# Fitting a helical minibinder to Prophage PSSB64-02

How does a protein grip a surface where acidic side chains lie beside valines, aromatic rings and exposed backbone? Water already serves the polar groups well, so a binder must replace the partners it displaces while also fitting the nonpolar parts. This site on Prophage PSSB64-02 poses that problem to an 83-residue minibinder.

Target sequence: MPEEKLIGPVEVTRDEDGYWYHPEIPNFDEDHAAYKAWLDGQQLKVVGWHMDSDLESHPYWEEGAANCLGWEPEAPAEPGWFLLGIFDTDDGPYVQWARRLVTP

Starting binder: HLLSPKARRRERRVEFFRGAREEIDRLAARGELTLENLDEHLAEYRRRIERRLAAEGELNEDDVDSQMAYIENVVAKAIERAQ

All structures and binding outcomes here are computed rather than measured. Each variant is built from and compared with the best design so far, called the reference. Residues belong to the binder unless marked as the target's.

## Arg21Glu and Ala69Leu

Which direction does predicted binding move with Arg21Glu and Ala69Leu?

Result: Steeply downward. In the reference, Arg21 on helix 1 forms a salt bridge with target Glu56 and a hydrogen bond to the backbone of target Ser53, while Ala69 on helix 3 rests against target Val47. The variant cannot be placed reliably on the target. Charge repulsion and crowding are both plausible causes.

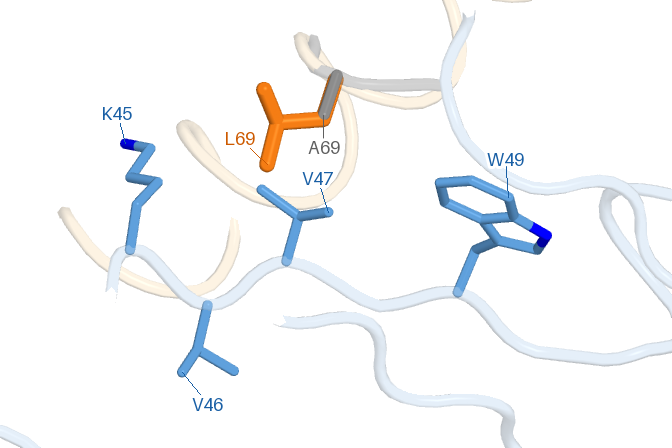
Ala69Leu overlaid on the earlier pose near target Lys45, Val46, Val47 and Trp49, with the old side chain gray, the new one orange and target residues blue. Each close-up shows one of several predicted models, with close polar atoms joined by dashes; the text follows the consensus of the predictions, so the two can differ.

## Arg13Ala and Asn73Asp

Would dropping Arg13Ala with Asn73Asp mean missing a better binder?

Result: No, predicted binding declines sharply. Arg13 lies against target His50 and pairs with target Asp52, while Asn73 touches target Pro76 and bonds to the backbone of target Ala77. No dependable pose emerges for the variant. Removing a positive charge and adding a negative one probably suits this acidic surface poorly.

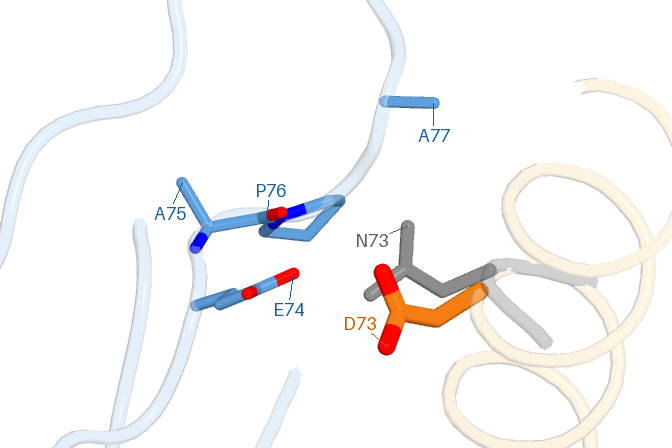
Asn73Asp overlaid on the earlier pose, beside target Glu74, Ala75, Pro76 and Ala77.

## Asp62Phe

If the binder carries Asp62Phe, does its predicted binding get stronger?

Result: Yes, much stronger. Asp62 on helix 3 only grazes target Lys36, whereas phenylalanine settles against target Tyr94. Ser66 also shifts its hydrogen bond from the target's Gly48 backbone to that tyrosine. The ring probably helps by burying nonpolar surface on the target's strands. This variant becomes the reference.

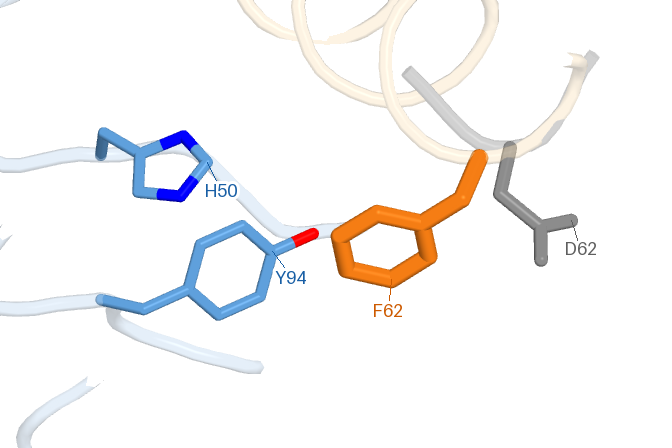
Asp62Phe near target His50 and Tyr94, with the old binder overlaid on the new pose.

## Lys6Arg and Met68Leu

True or false: with Lys6Arg and Met68Leu, predicted binding falls below the reference.

Result: False; it is predicted to improve. On helix 1, Arg6 keeps lysine's hydrogen bond to the backbone of target Asp90 and adds packing against that residue and target Trp61. Nearby, Arg9 gains a salt bridge to target Asp91, although Phe62 and Ser66 leave target Tyr94. Position 68 makes no lasting contact either way. Both replacements carry forward.

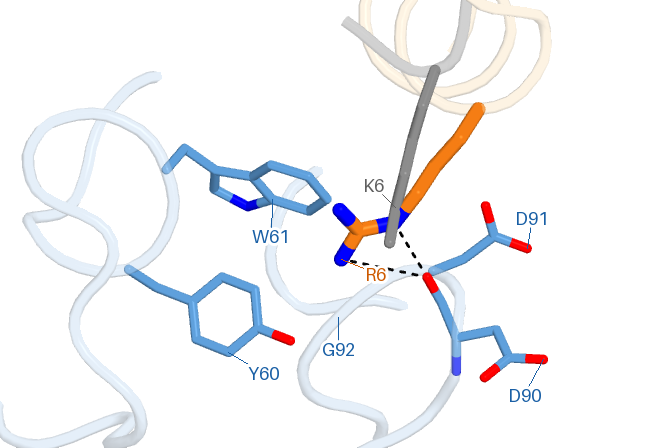
Lys6Arg among target Tyr60, Trp61, Asp90 and Asp91.

## Ser66Thr

Does Ser66Thr make the modelled association less stable?

Result: Yes, far less stable. Ser66 on helix 3 fits against target Val47 and Gly48 and bonds to the latter's backbone. Threonine keeps only the valine contact, and Phe62 loses its own contact with that valine. The extra methyl group probably prevents a close approach to the strand.

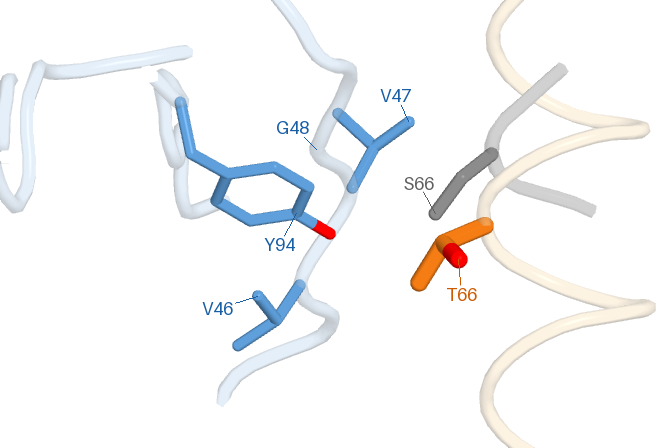
Ser66Thr beside target Val46, Val47, Gly48 and Tyr94.

## Phe62Tyr and Ala69Gly

Which way does predicted binding go with Phe62Tyr and Ala69Gly?

Result: Downward. Phe62 now lies on target Val46 and Val47, but tyrosine instead hydrogen-bonds to target Asp40 and the backbone of target Lys36. Glycine at 69 scarcely reaches target Val47, which alanine covers. The hydroxyl may draw the ring off its nonpolar patch, and glycine may loosen the helix; their effects cannot be separated here.

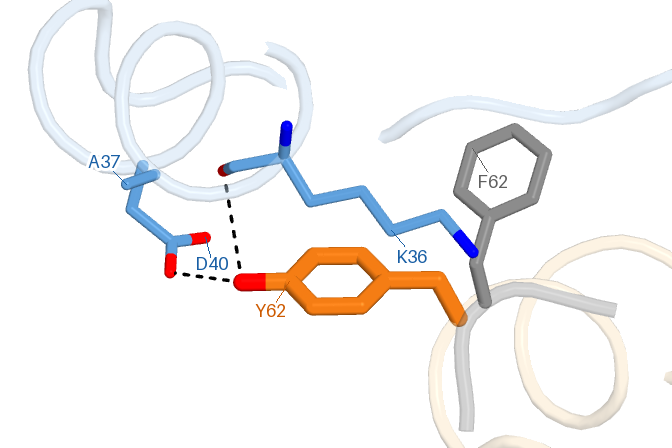
Phe62Tyr near target Lys36, Ala37 and Asp40, with the old binder overlaid on the new pose.

## Arg10Gln, Arg18Met and Tyr70Asn

If we leave out Arg10Gln, Arg18Met and Tyr70Asn, do we miss a better binder?

Result: No, expected binding is far weaker. In the reference, Arg10 lies against target Asp52 and Trp61, Arg18 pairs with target Glu56, and Tyr70 meets target Trp49 while bonding to target Asp54. The variant finds no convincing pose. Lost charge on helix 1 and lost aromatic packing on helix 3 could each contribute.

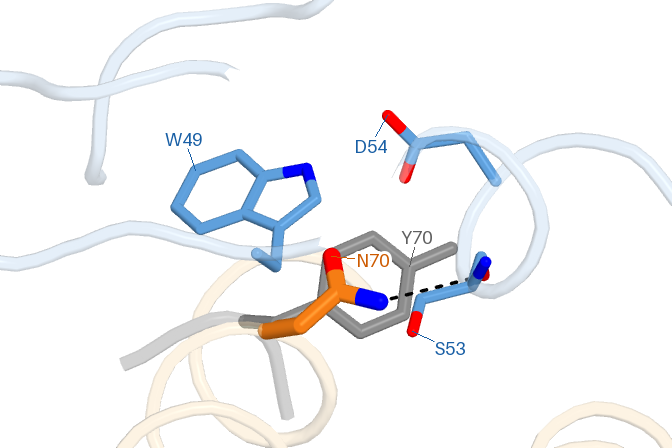
Tyr70Asn beside target Trp49, Ser53 and Asp54.

## Arg9Ile

With Arg9Ile, would the binder be expected to hold on more strongly?

Result: No, predicted binding weakens greatly. Arg9 forms a salt bridge with target Asp91, while isoleucine finds no consistent partner. Arg6 and Arg10 also lose hydrogen bonds to the target's backbone, suggesting that the charge pair helps position this stretch of helix 1.

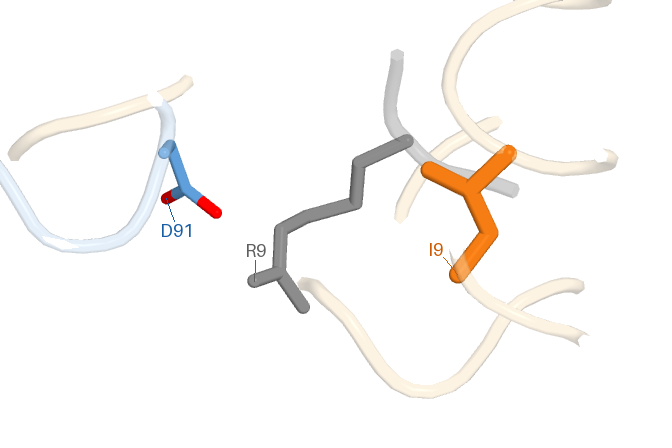
Arg9Ile and target Asp91.

## Arg10Val

True or false: with Arg10Val, the binder is predicted to bind less well than the reference.

Result: True, predicted binding is weaker. Valine still touches target Asp52 but gives up arginine's packing on target Trp61 and its hydrogen bond to the backbone of target Glu56. A short, branched side chain apparently lacks both the reach and the polar tip for this position.

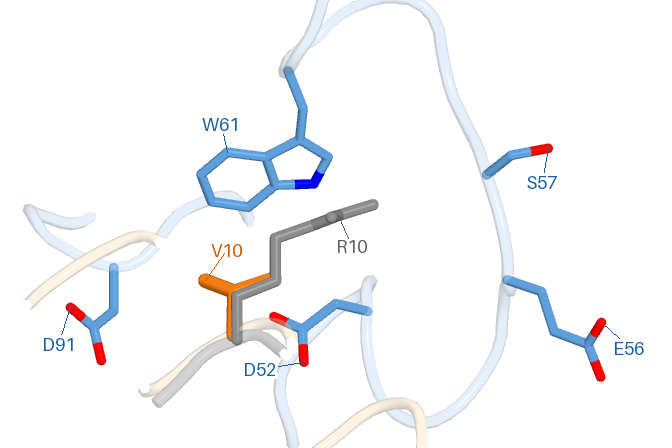
Arg10Val near target Asp52, Glu56 and Trp61.

## Arg6Lys

Does Arg6Lys lower the predicted stability of the complex?

Result: Yes, the modelled association is less stable. Lysine keeps the backbone hydrogen bond to target Asp90 but loses the packing against target Trp61 and Asp90. Because Leu68 stays, this reversal isolates position 6. The charge is unchanged, so arginine's advantage probably comes from its broad, flat guanidinium group.

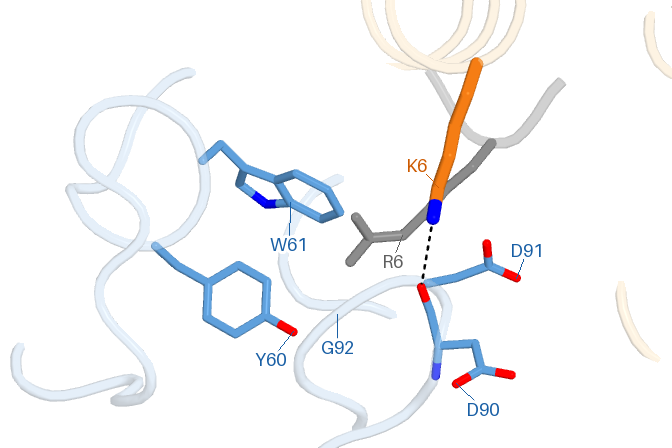
Arg6Lys among target Tyr60, Trp61, Asp90 and Asp91.

## Arg10Trp

Where does Arg10Trp take predicted binding?

Result: Far downward. Tryptophan preserves packing against target Asp52 and Trp61, but the hydrogen bond to the backbone of target Glu56 disappears, along with the positive charge. Taken with valine, this suggests that packing cannot substitute for arginine's polar end. The contacts do not explain why tryptophan fares worse than valine.

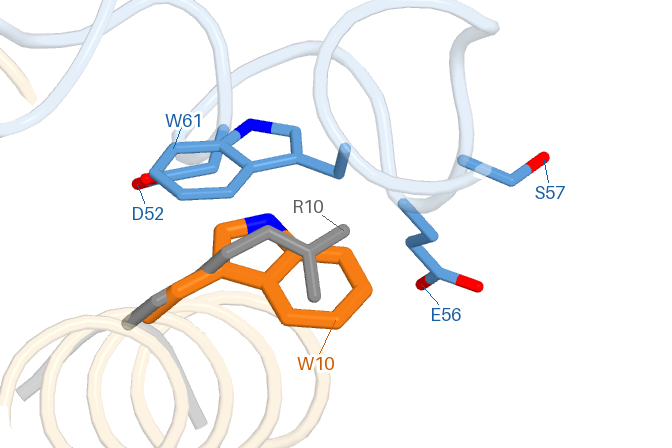
Arg10Trp near target Asp52, Glu56, Ser57 and Trp61.

## Arg9Lys, Phe17Leu and Tyr70Phe

Would passing over Arg9Lys, Phe17Leu and Tyr70Phe cost us a better binder?

Result: No, predicted binding declines. Lys9 retains the salt bridge to target Asp91, and Leu17 still meets target Ser53. Phe70 stays on target Trp49 but, lacking a hydroxyl, loses the hydrogen bond to target Asp54. That loss is a plausible cause, though it is not isolated, and Phe62 also leaves the target's valines.

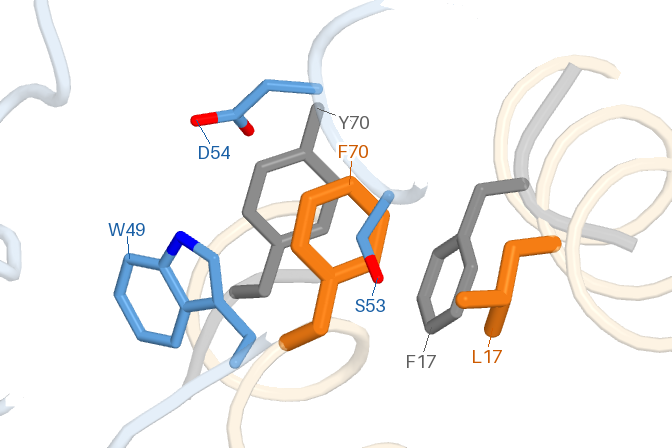
Tyr70Phe and Phe17Leu beside target Trp49, Ser53 and Asp54.

## Arg13Tyr, Val14Asn and Ala76Met

If the binder carries Arg13Tyr, Val14Asn and Ala76Met, does computed binding strengthen?

Result: No, it weakens sharply. Tyr13 gives up arginine's contacts with target His50 and Asp52. Asn14 adds hydrogen bonds to target Asp52 and Ser53 where valine offers only packing, and position 76 still just brushes target Ala77. The new bonds apparently cannot offset the losses, which include Arg9's salt bridge.

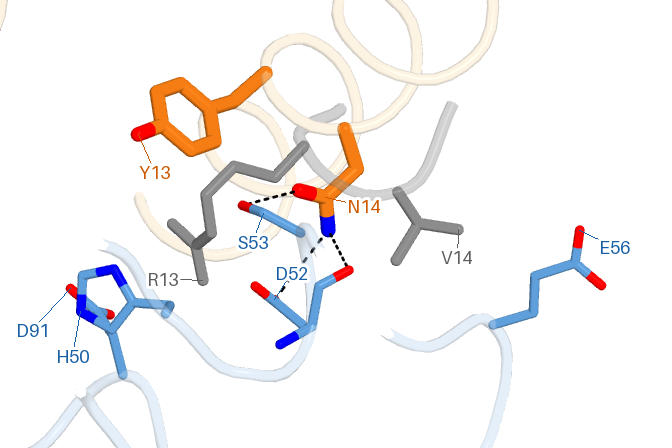
Val14Asn and Arg13Tyr near target His50, Asp52, Ser53 and Glu56.

## Arg10Leu and Arg18Lys

True or false: Arg10Leu with Arg18Lys leaves predicted binding below the reference.

Result: True, far below. Leu10 keeps the packing against target Asp52 and Trp61 but cannot bond to the backbone of target Glu56. Lys18 touches that glutamate without retaining the salt bridge. Either replacement could be responsible, though the outcome fits a preference for arginine at position 10.

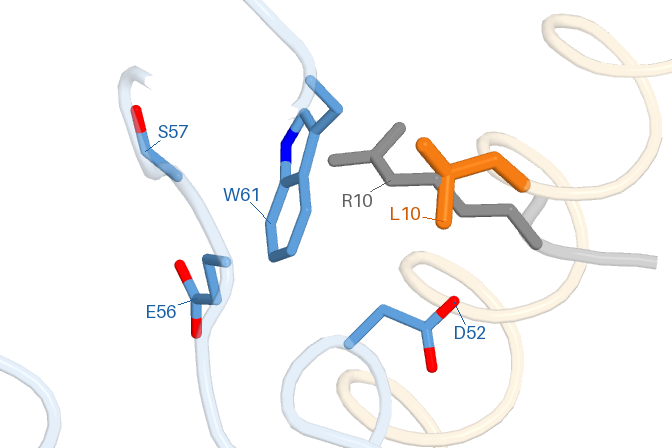
Arg10Leu near target Asp52, Glu56, Ser57 and Trp61.

## His1Gly, His41Tyr and Ala76Arg

Do His1Gly, His41Tyr and Ala76Arg make the modelled association less stable?

Result: No, it becomes more stable. Neither position 1, at the terminus, nor position 41, on helix 2, holds the target before or after, and Arg76, like alanine, only skims target Ala77. Elsewhere, Ala69 gains packing against target Pro76, and Glu72 against target Ala77. Added positive charge may suit the acidic target, but the replaced residues' contacts do not explain the gain. All three replacements enter the reference.

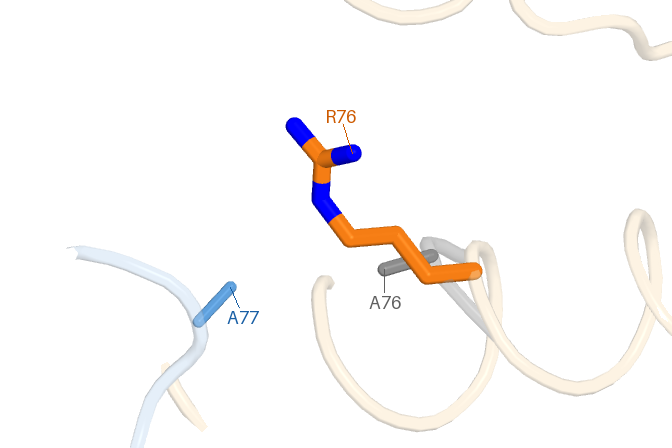
Ala76Arg and target Ala77.

## Asn73Ile

Which direction does predicted binding move with Asn73Ile?

Result: Nowhere; it stays about flat. Asn73 on helix 3 hydrogen-bonds to the backbone of target Glu74, Ala75 and Ala77. Isoleucine instead nestles against target Trp49, Glu74, Ala75 and Pro76. Added packing seems to repay the lost bonds, and the reference keeps asparagine.

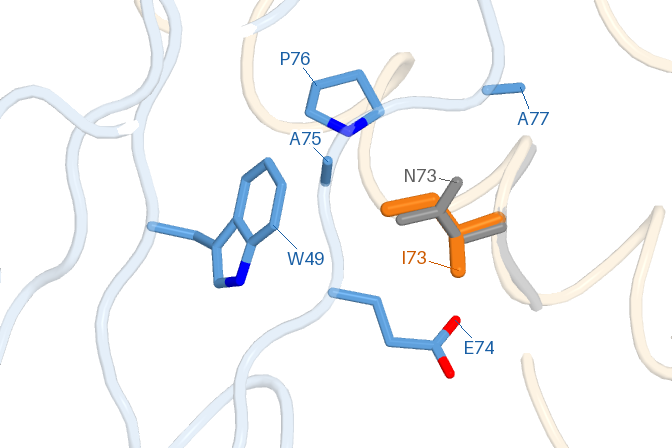
Asn73Ile beside target Trp49 and the target's loop from Glu74 to Ala77.

## Phe17Glu

Would dropping Phe17Glu from the panel mean missing a better binder?

Result: No, expected binding declines. Phe17 on helix 1 rests against target Ser53, and glutamate trades that packing for a hydrogen bond. Along the helix, Arg6 gains salt bridges while Arg9 loses its own. A carboxylate is probably costly so near the target's acidic residues.

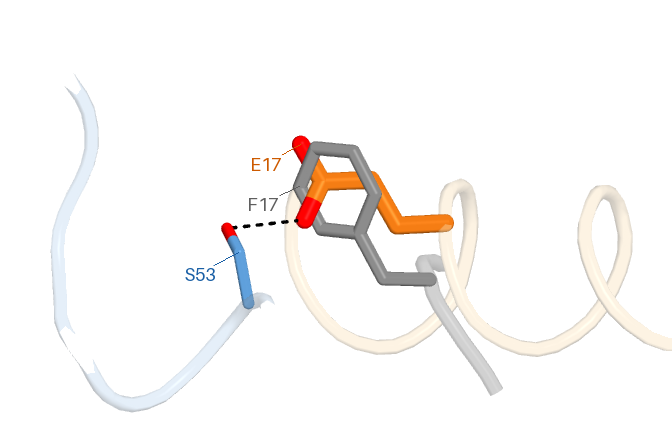
Phe17Glu and target Ser53.

## Phe62Asp

If the binder carries Phe62Asp, does its predicted binding get stronger?

Result: No, it gets much weaker. Aspartate forms a salt bridge with target Lys36 but abandons the ring's packing on target Val46 and Val47. Asp65 also loses its salt bridge to target Lys45. This mirrors Asp62Phe and suggests that nonpolar contact is worth more here than a charge pair.

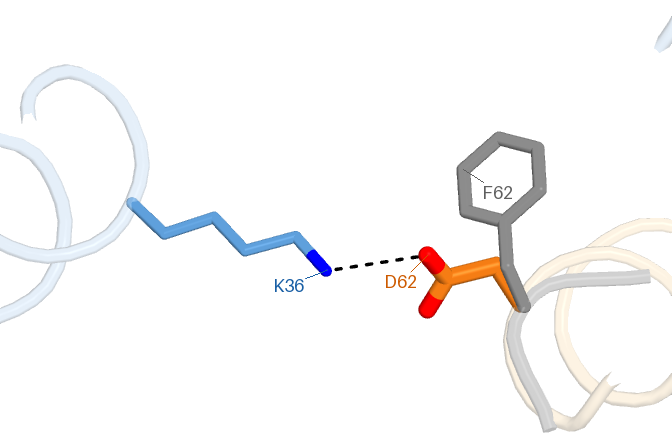
Phe62Asp near target Lys36, with the old binder overlaid on the new pose.

## What this target asks of a binder

The best design carries His1Gly, Lys6Arg, His41Tyr, Asp62Phe, Met68Leu and Ala76Arg, and is predicted to bind far better than the starting binder.

Final sequence: GLLSPRARRRERRVEFFRGAREEIDRLAARGELTLENLDEYLAEYRRRIERRLAAEGELNEFDVDSQLAYIENVVRKAIERAQ

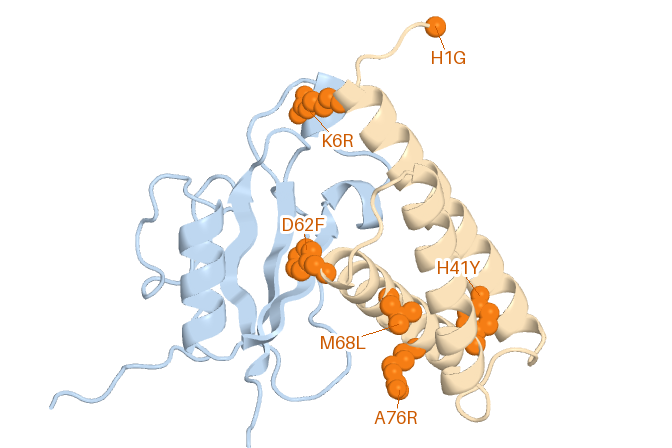
The final complex, with the target pale blue, the binder pale orange and side chains that differ from the start as orange spheres.

On helix 1, the predictions favor a row of arginines facing the target's acids: Arg6 at target Asp90, Arg9 at target Asp91, Arg10 and Arg13 at target Asp52, and Arg18 and Arg21 at target Glu56. Single replacements support positions 6, 9 and 10, while the evidence for the others comes from combined changes. Within that row, position 17 does better with phenylalanine than glutamate.

On helix 3, they favor a close fit: phenylalanine at 62 on target Val46 and Val47, and a small serine at 66 against the backbone of target Gly48. Alanine at 69 and tyrosine at 70 look worth keeping, though neither is tested alone. Position 73 accepts either asparagine's hydrogen bonds or isoleucine's packing.

The predictions argue against trading the interface arginines for nonpolar residues, adding acids opposite the acidic patch, branching the side chain at 66, or giving up the ring at 62 for a salt bridge.